Side-chain swaps in a minibinder against an Hpt domain-containing protein

The target is an Hpt domain-containing protein from Phycisphaerales.

Target sequence: MSACAIVRGQRGERAMSKQNVNGEPIHSLFADDPEMHELISYFVQELPDRARTVAELWRERNLEDLQRMAHQLKGACGGYGFTPVGVAAERLEDSLKSEADIDAIGEQVTQLIDLCRRVAA

Starting binder sequence: MKIKEIAREIIDRFREIAREIREKNSKKDNPKFDEEKIDKMEKIVDKLAKRIEKKVEEEEDEDEEKREKYIKRFRKILRLLIKDFGFYFNP

Backbone model:
Amino acid sequence: MSACAIVRGQRGERAMSKQNVNGEPIHSLFADDPEMHELISYFVQELPDRARTVAELWRERNLEDLQRMAHQLKGACGGYGFTPVGVAAERLEDSLKSEADIDAIGEQVTQLIDLCRRVAA
Amino acid sequence: MKIKEIAREIIDRFREIAREIREKNSKKDNPKFDEEKIDKMEKIVDKLAKRIEKKVEEEEDEDEEKREKYIKRFRKILRLLIKDFGFYFNP
């Protein structure tokens, strides 16, 4: 069943479309750590500016600096406990290192920016 | 005293890095560098240092394991801040 369902593809497309939950907040794994609270709040306030930088570097097709930015976001998001954002940043970094298709990179940039806007303290 | 020395080292390290970033960006065409964000980060570090000192004073006579836990936690925070702070140094 599962292999045959994949070959048909219809069910997967509907499920993917329905799984897009707009505006769902992403909370830190360390949200309950009192020593991390102010740091997490700082990072949450900072992340929109970093997402704007990602968008700007992509618009300029400055892929070298975009790769550096994705690397730094991967490390920062992991450290602050925002794993889904870190995974998206890692995916973008890996695609840039392997010189993946430009359309795939554009989709990953959009996904990373969307995730950055969903983080919450 | 050991924890108080660690707190001082964290603050000193951050101020060194903040000074270098300010110097690198004070004469540049990078208007995206935001000195207010660096000031805010230094304030957060000052609060953490004061929290470390207060916890050391409160816990000194009761639990060496708790003191080691605070040291380990704050060293982890220092590593995170150094890694993340470098983002503003090499955007």
């Amino acid at each position: 069943m599962s292999a045959c369902a994949i070959v048909r593809g219809q069910r997967g497309e509907r499920a993917m479309s329905k799984q897009n939950v707009n505006g769902e907040p992403i909370h830190s794994l360390f949200a309950d750590d009192p020593e991390m609270h102010e740091l997490i709040s700082y990072f949450v306030q900072e992340l929109p500016d970093r997402a704007r930088t990602v968008a700007e570097l992509w618009r300029e097709r400055n892929l070298e600096d975009l790769q550096r930015m994705a690397h730094q976001l991967k490390g920062a998001c992991g450290g602050y406990g925002f794993t889904p954002v870190g995974v998206a940043a890692e995916r973008l970094e890996d695609s840039l290192k392997s010189e993946a298709d430009i359309d795939a990179i554009g989709e990953q940039v959009t996904q990373l920016i969307d995730l950055c806007r969903r983080v919450a303290a | 005293m050991k924890i108080k020395e660690i707190a001082r080292e964290i603050i000193d390290r951050f101020r060194e890095i903040a000074r270098e970033i300010r110097e690198k960006n004070s004469k540049k065409d990078n208007p995206k560098f935001d000195e207010e964000k660096i000031d805010k980060m230094e304030k957060i570090v000052d609060k953490l240092a004061k929290r470390i000192e207060k916890k050391v004073e409160e816990e000194e006579d009761e639990d060496e394991e708790k003191r080691e836990k605070y040291i380990k936690r704050f060293r982890k925070i220092l590593r995170l801040l150094i890694k993340d702070f470098g983002f503003y140094f090499n955007p």

All structures and binding effects described here are computed predictions, and none has been measured.

1. The first variant swaps binder Ile77 to Val and Asp84 to Gln. In the starting design, Ile77 rests against the target's Glu35, while Asp84 forms a salt bridge with its Arg50 and hydrogen-bonds and packs with its Tyr80. Modelled with the target, the variant is seemingly a weaker binder, so the start remains the running best. No reliable pose emerges. Losing the charge opposite Arg50 is a plausible cause, but the smaller valine may also contribute.

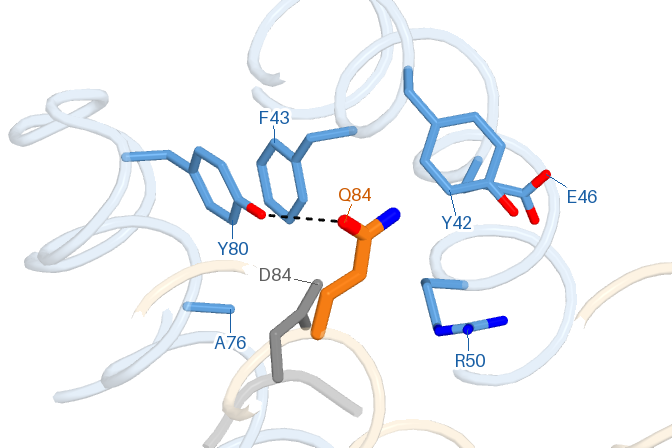
Asp84 to Gln near target Arg50 and Tyr80, with the old side chain gray, the new one orange and target residues blue. These views use one predicted model apiece and draw its polar contacts as dashes; a bond that most other predictions lack is treated as absent in the text.

2. Binder Arg73, salt-bridged to the target's Asp33 and Glu35, becomes Glu. Predicted affinity is far lower than for the running best, and the complex cannot be placed with confidence. The reversed charge probably turns attraction to this acidic loop into repulsion.

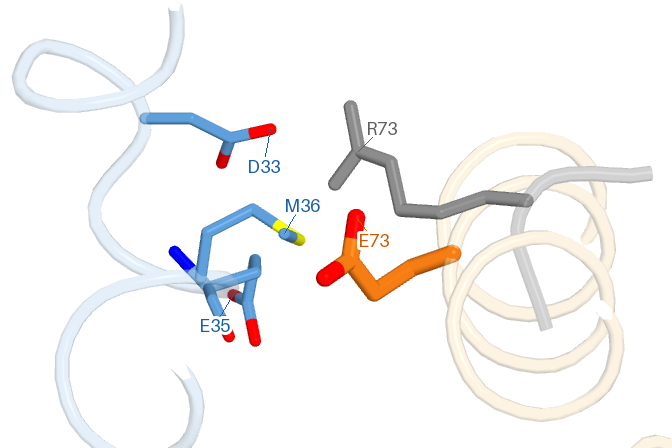
Arg73 to Glu, with target Asp33, Glu35 and Met36.

3. Binder Leu81, which only grazes the target's Leu39, becomes Lys. This mutant is expected to bind much less avidly than the running best. Its pose is uncertain, and so slight a contact hardly explains the loss. Lysine may bring charge into a sheltered, nonpolar space or disturb the binder's own packing.

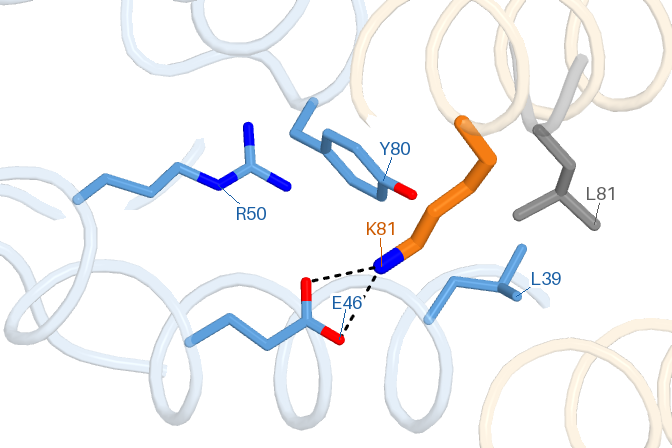
Leu81 to Lys, with target Leu39, Arg50 and Tyr80.

4. Two binder swaps come together, Arg73 to Ala and Lys83 to Tyr. The arginine pairs with the target's acidic loop, and the lysine lies against its Gly75. Given both, the model would expect diminished binding, and it offers no dependable pose. Removing the positive charge at 73 could account for this, though the tyrosine's share is unknown.

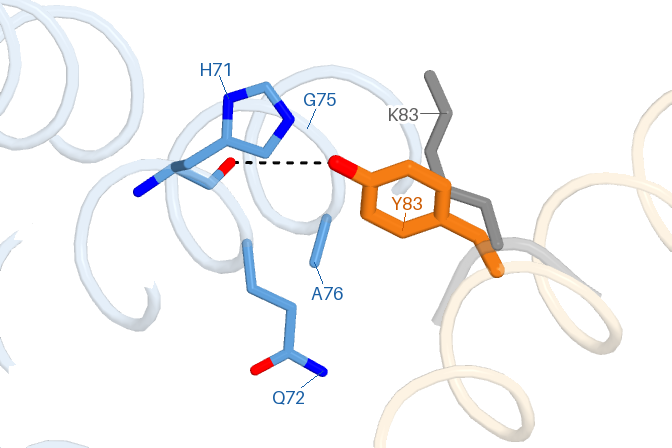
Lys83 to Tyr, with target His71, Gln72 and Gly75.

5. Binder Leu48, in the second helix, contacts the target's Leu39 and is swapped to Glu. The variant is predicted to bind worse, and its placement is unresolved. A carboxylate seems ill suited to a site beside a leucine and near the target's acidic Glu35 and Glu38.

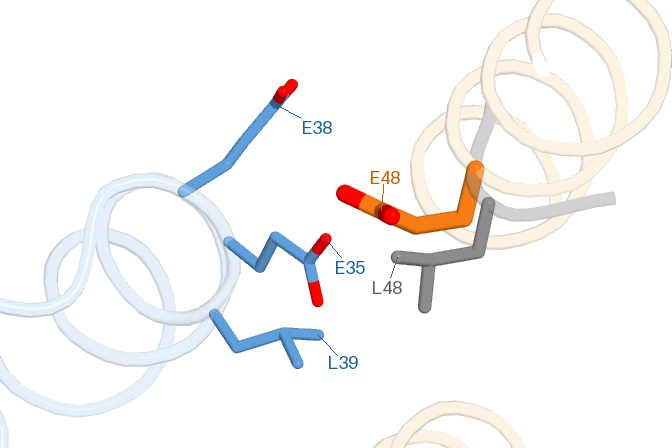
Leu48 to Glu, with target Glu35, Glu38 and Leu39.

6. This variant combines binder Lys37 to Glu with Ile44 to Val. Lys37 forms salt bridges with the target's Glu46 and Asp49, and Ile44 sits against its Glu38, Leu39 and Tyr42. The modelled variant appears to be a much weaker binder, without a trustworthy pose. Charge repulsion at 37 is the likelier cause, but reduced packing at 44 cannot be excluded.

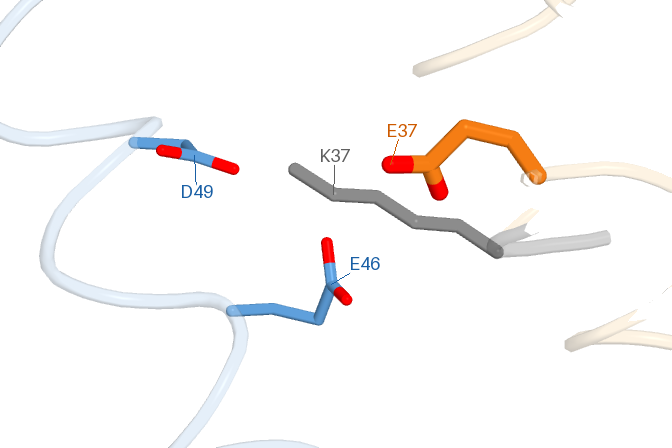
Lys37 to Glu, with target Glu46 and Asp49.

7. Binder Lys40 to Gln is paired with Leu80 to Met. The lysine hydrogen-bonds to the target's Gln45, and the leucine covers its Gly79 and Tyr80. Computed affinity is lower than for the running best, and the binding mode is uncertain. Flexible methionine may fit less snugly than branched leucine, although the two swaps cannot be separated.

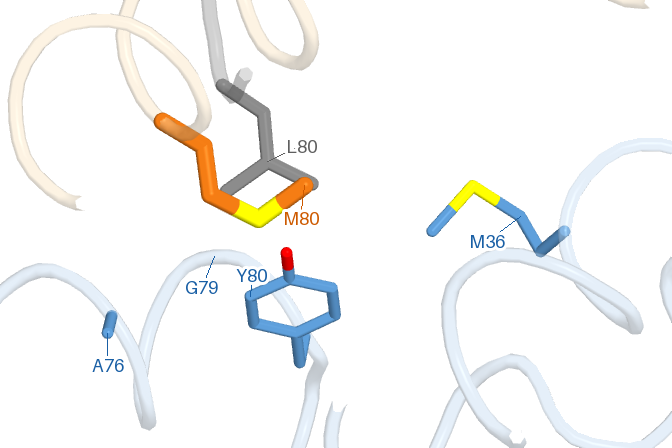
Leu80 to Met, with target Met36, Gly79 and Tyr80.

8. Binder Leu80, lying on the target's Gly79 and Tyr80, is next swapped to Glu alone. The mutant is expected to bind far less avidly, and no credible complex is found. A glycine and an aromatic ring offer little to compensate a buried charge, which suggests that this position needs a nonpolar side chain.

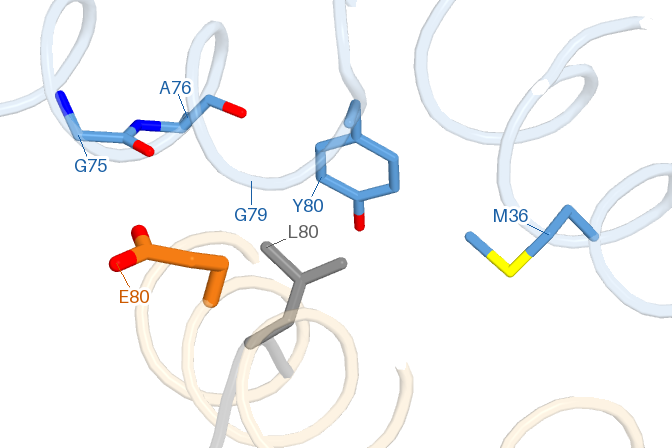
Leu80 to Glu, with target Ala76, Gly79 and Tyr80.

9. Binder Phe87, which touches the target's Arg50, Met69 and Gln72, becomes Tyr. The model would expect essentially unaltered binding, and the swap is not kept. Tyr87 stays against Met69 and Gln72 and makes a backbone hydrogen bond with the latter. Its Arg50 contact disappears, as does the bond from binder Lys40 to target Gln45, so gains and losses may cancel.

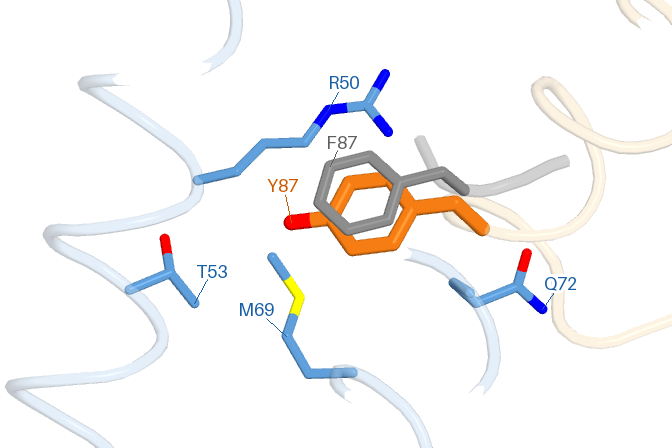
Phe87 to Tyr, with target Arg50, Met69 and Gln72.

10. Binder Ile44, seated against the target's Glu38, Leu39 and Tyr42, becomes Met. The variant is predicted to bind about equally well, so the start is still the running best. Methionine reaches the same residues, suggesting that either nonpolar chain can fill this site.

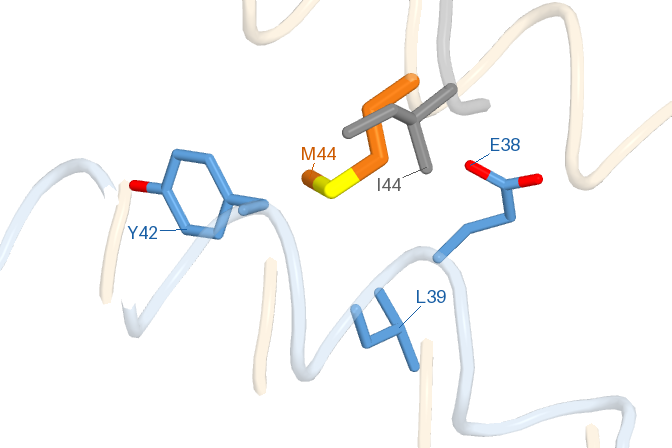
Ile44 to Met, with target Glu38, Leu39 and Tyr42.

11. Binder Lys55 to Glu accompanies Tyr88 to Phe. Lys55 just brushes the target's Glu35, and Tyr88 leans on its Glu46. In the model this is seemingly a weaker binder, with no well-defined pose. An added negative charge near Glu35 could be responsible, but this variant alone cannot apportion the loss.

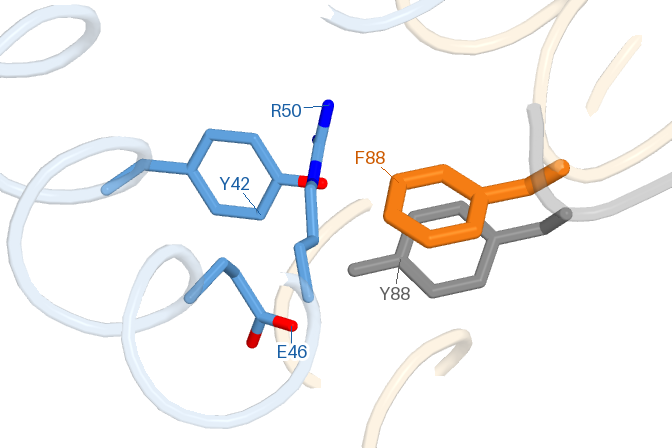
Tyr88 to Phe, with target Tyr42, Glu46 and Arg50.

12. The next variant swaps binder Lys47 to Arg and Lys76 to Tyr. Lys47 is salt-bridged to the target's Glu38, whereas Lys76 has no lasting target contact. Predicted affinity is higher, and the variant becomes the running best. Arg47 keeps the salt bridge and also packs against Glu38. Tyr76 lies against the target's Phe30 and Gly79 and hydrogen-bonds to the Gly79 backbone. A ring with a hydroxyl plausibly suits this mix of nonpolar surface and accessible backbone, though neither swap can be credited alone.

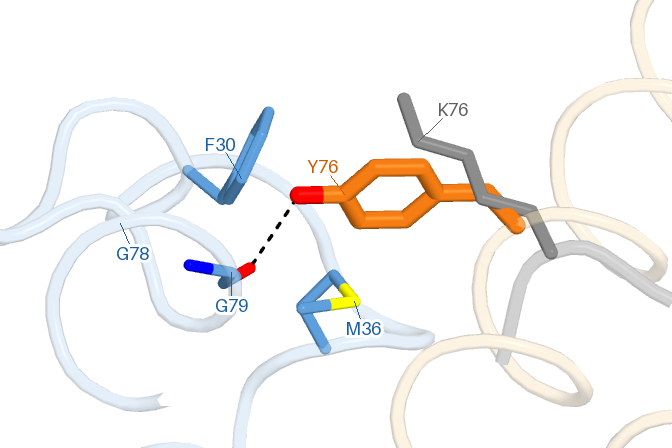
Lys76 to Tyr, with target Phe30, Met36 and Gly79.

13. On this new background, binder Arg47 to Phe is combined with Asp84 to Tyr. The old residues pair with the target's Glu38 and Arg50, respectively. The mutant is expected to bind far less avidly than the running best, and its pose is unreliable. Neither ring can form a salt bridge, and either might crowd the interface. As in variant 1, a loss accompanies the removal of Asp84 without being isolated to it.

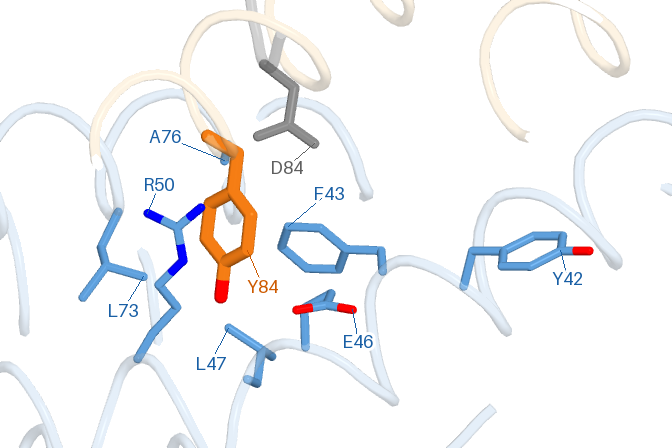
Asp84 to Tyr, with target Tyr42, Glu46 and Arg50.

14. Binder Tyr88 to Phe now appears alone. In the running best, this tyrosine hydrogen-bonds to the target's Glu46 and Arg50. The model would expect binding to stay about the same, and the swap is not kept. Phe88 holds no persistent target contact, so those bonds seem dispensable. This points to Lys55 to Glu as the cause in variant 11, although the backgrounds differ.

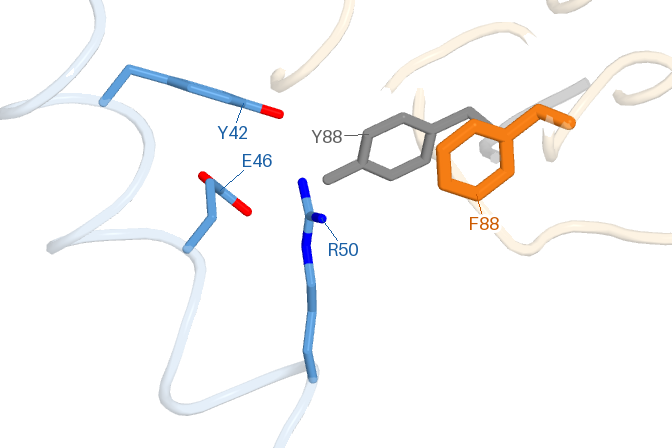
Tyr88 to Phe, with target Tyr42, Glu46 and Arg50.

15. Binder Ile3, in the first helix and without stable target contact, becomes Gly. The variant is predicted to bind better and becomes the running best. Gly3 also makes no steady contact. Elsewhere, binder Leu48 and Leu81 gain packing against the target's Leu39, while binder Arg73 loses its salt bridge to target Glu35. A small shift of the helices is conceivable, but the contacts do not explain how this distant swap acts.

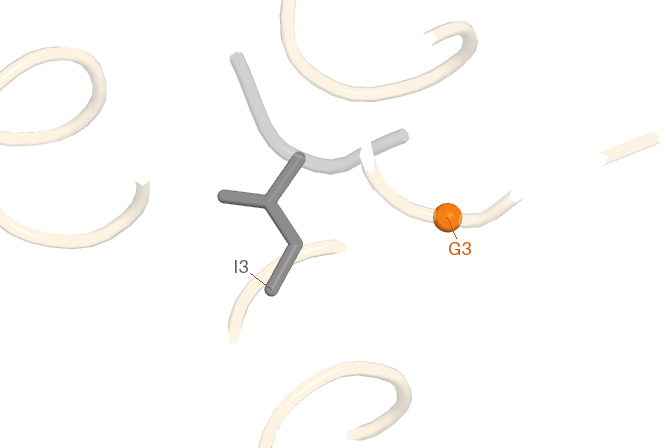
Ile3 to Gly, with the old binder laid onto the new pose and no target residue near enough to draw.

16. Binder Met41 to Leu is joined by Tyr88 to Leu. Met41 rests on the target's Tyr42, while Tyr88 packs and hydrogen-bonds with its Glu46 and Arg50. The modelled variant is seemingly a stronger binder, and both swaps are kept. Leu41 stays on Tyr42, and Leu88 has no sustained target contact. Binder Lys37 gains a backbone hydrogen bond with Tyr42, Lys40 packs against that residue, and Tyr76 reaches the target's Met36. Binder Leu48 and Ile77 lose contact with target Leu39, and binder Phe87 with target Gln72. Closer seating around Tyr42 may underlie the gain, but the swaps' separate roles are unknown.

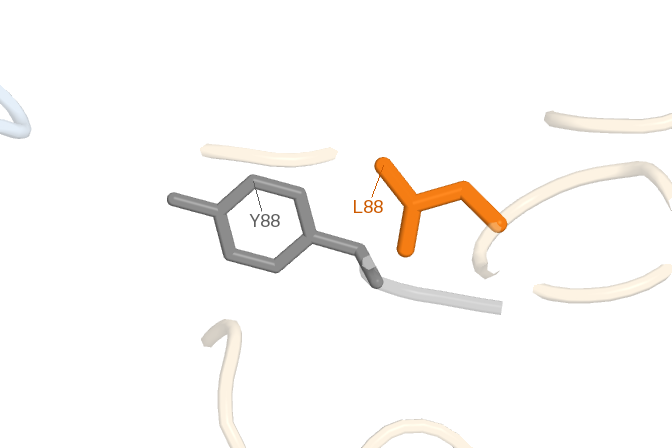
Tyr88 to Leu, with the old binder laid onto the new pose and no target residue near enough to draw.

Variant 16 is the overall best, carrying Ile3 to Gly, Met41 to Leu, Lys47 to Arg, Lys76 to Tyr and Tyr88 to Leu. It is predicted to bind far better than the start, through a confidently modelled interface.

Final binder sequence: MKGKEIAREIIDRFREIAREIREKNSKKDNPKFDEEKIDKLEKIVDRLAKRIEKKVEEEEDEDEEKREKYIKRFRYILRLLIKDFGFLFNP

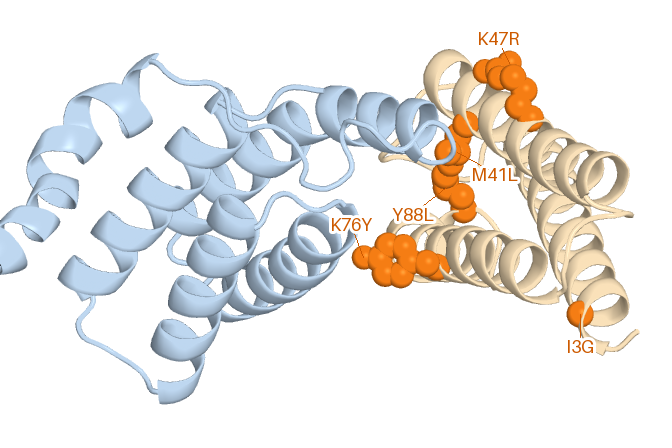
The final complex, with the target pale blue, the binder pale orange and side chains that differ from the start as orange spheres.

Against this target, the predictions favor a nonpolar centre bordered by complementary charges. Binder Phe33, Leu41, Ile44 and Phe85 gather around the target's Tyr42, with methionine also tolerated at 44. Binder Leu80 covers target Gly79 and Tyr80, and Ile77 meets target Glu35 and Met36. Beside them, a tyrosine at 76 adds packing on the target's Phe30 and Met36 and a hydrogen bond to its Gly79 backbone.

Around this centre, the predictions favor positive binder residues facing the target's acids: Lys37 at Glu46 and Asp49, Arg47 at Glu38, Arg51 and Lys55 at Glu35, and Arg73 at Asp33. Binder Asp84 supplies the negative partner for target Arg50. Position 87 accepts either phenylalanine or tyrosine, and 88 appears to need no target contact. The predictions most clearly disfavor glutamate at binder positions 48, 73 and 80 and lysine at 81. Less directly, since these swaps came in pairs, they also argue against acids at 37 and 55 and against giving up the charges at 47 and 84.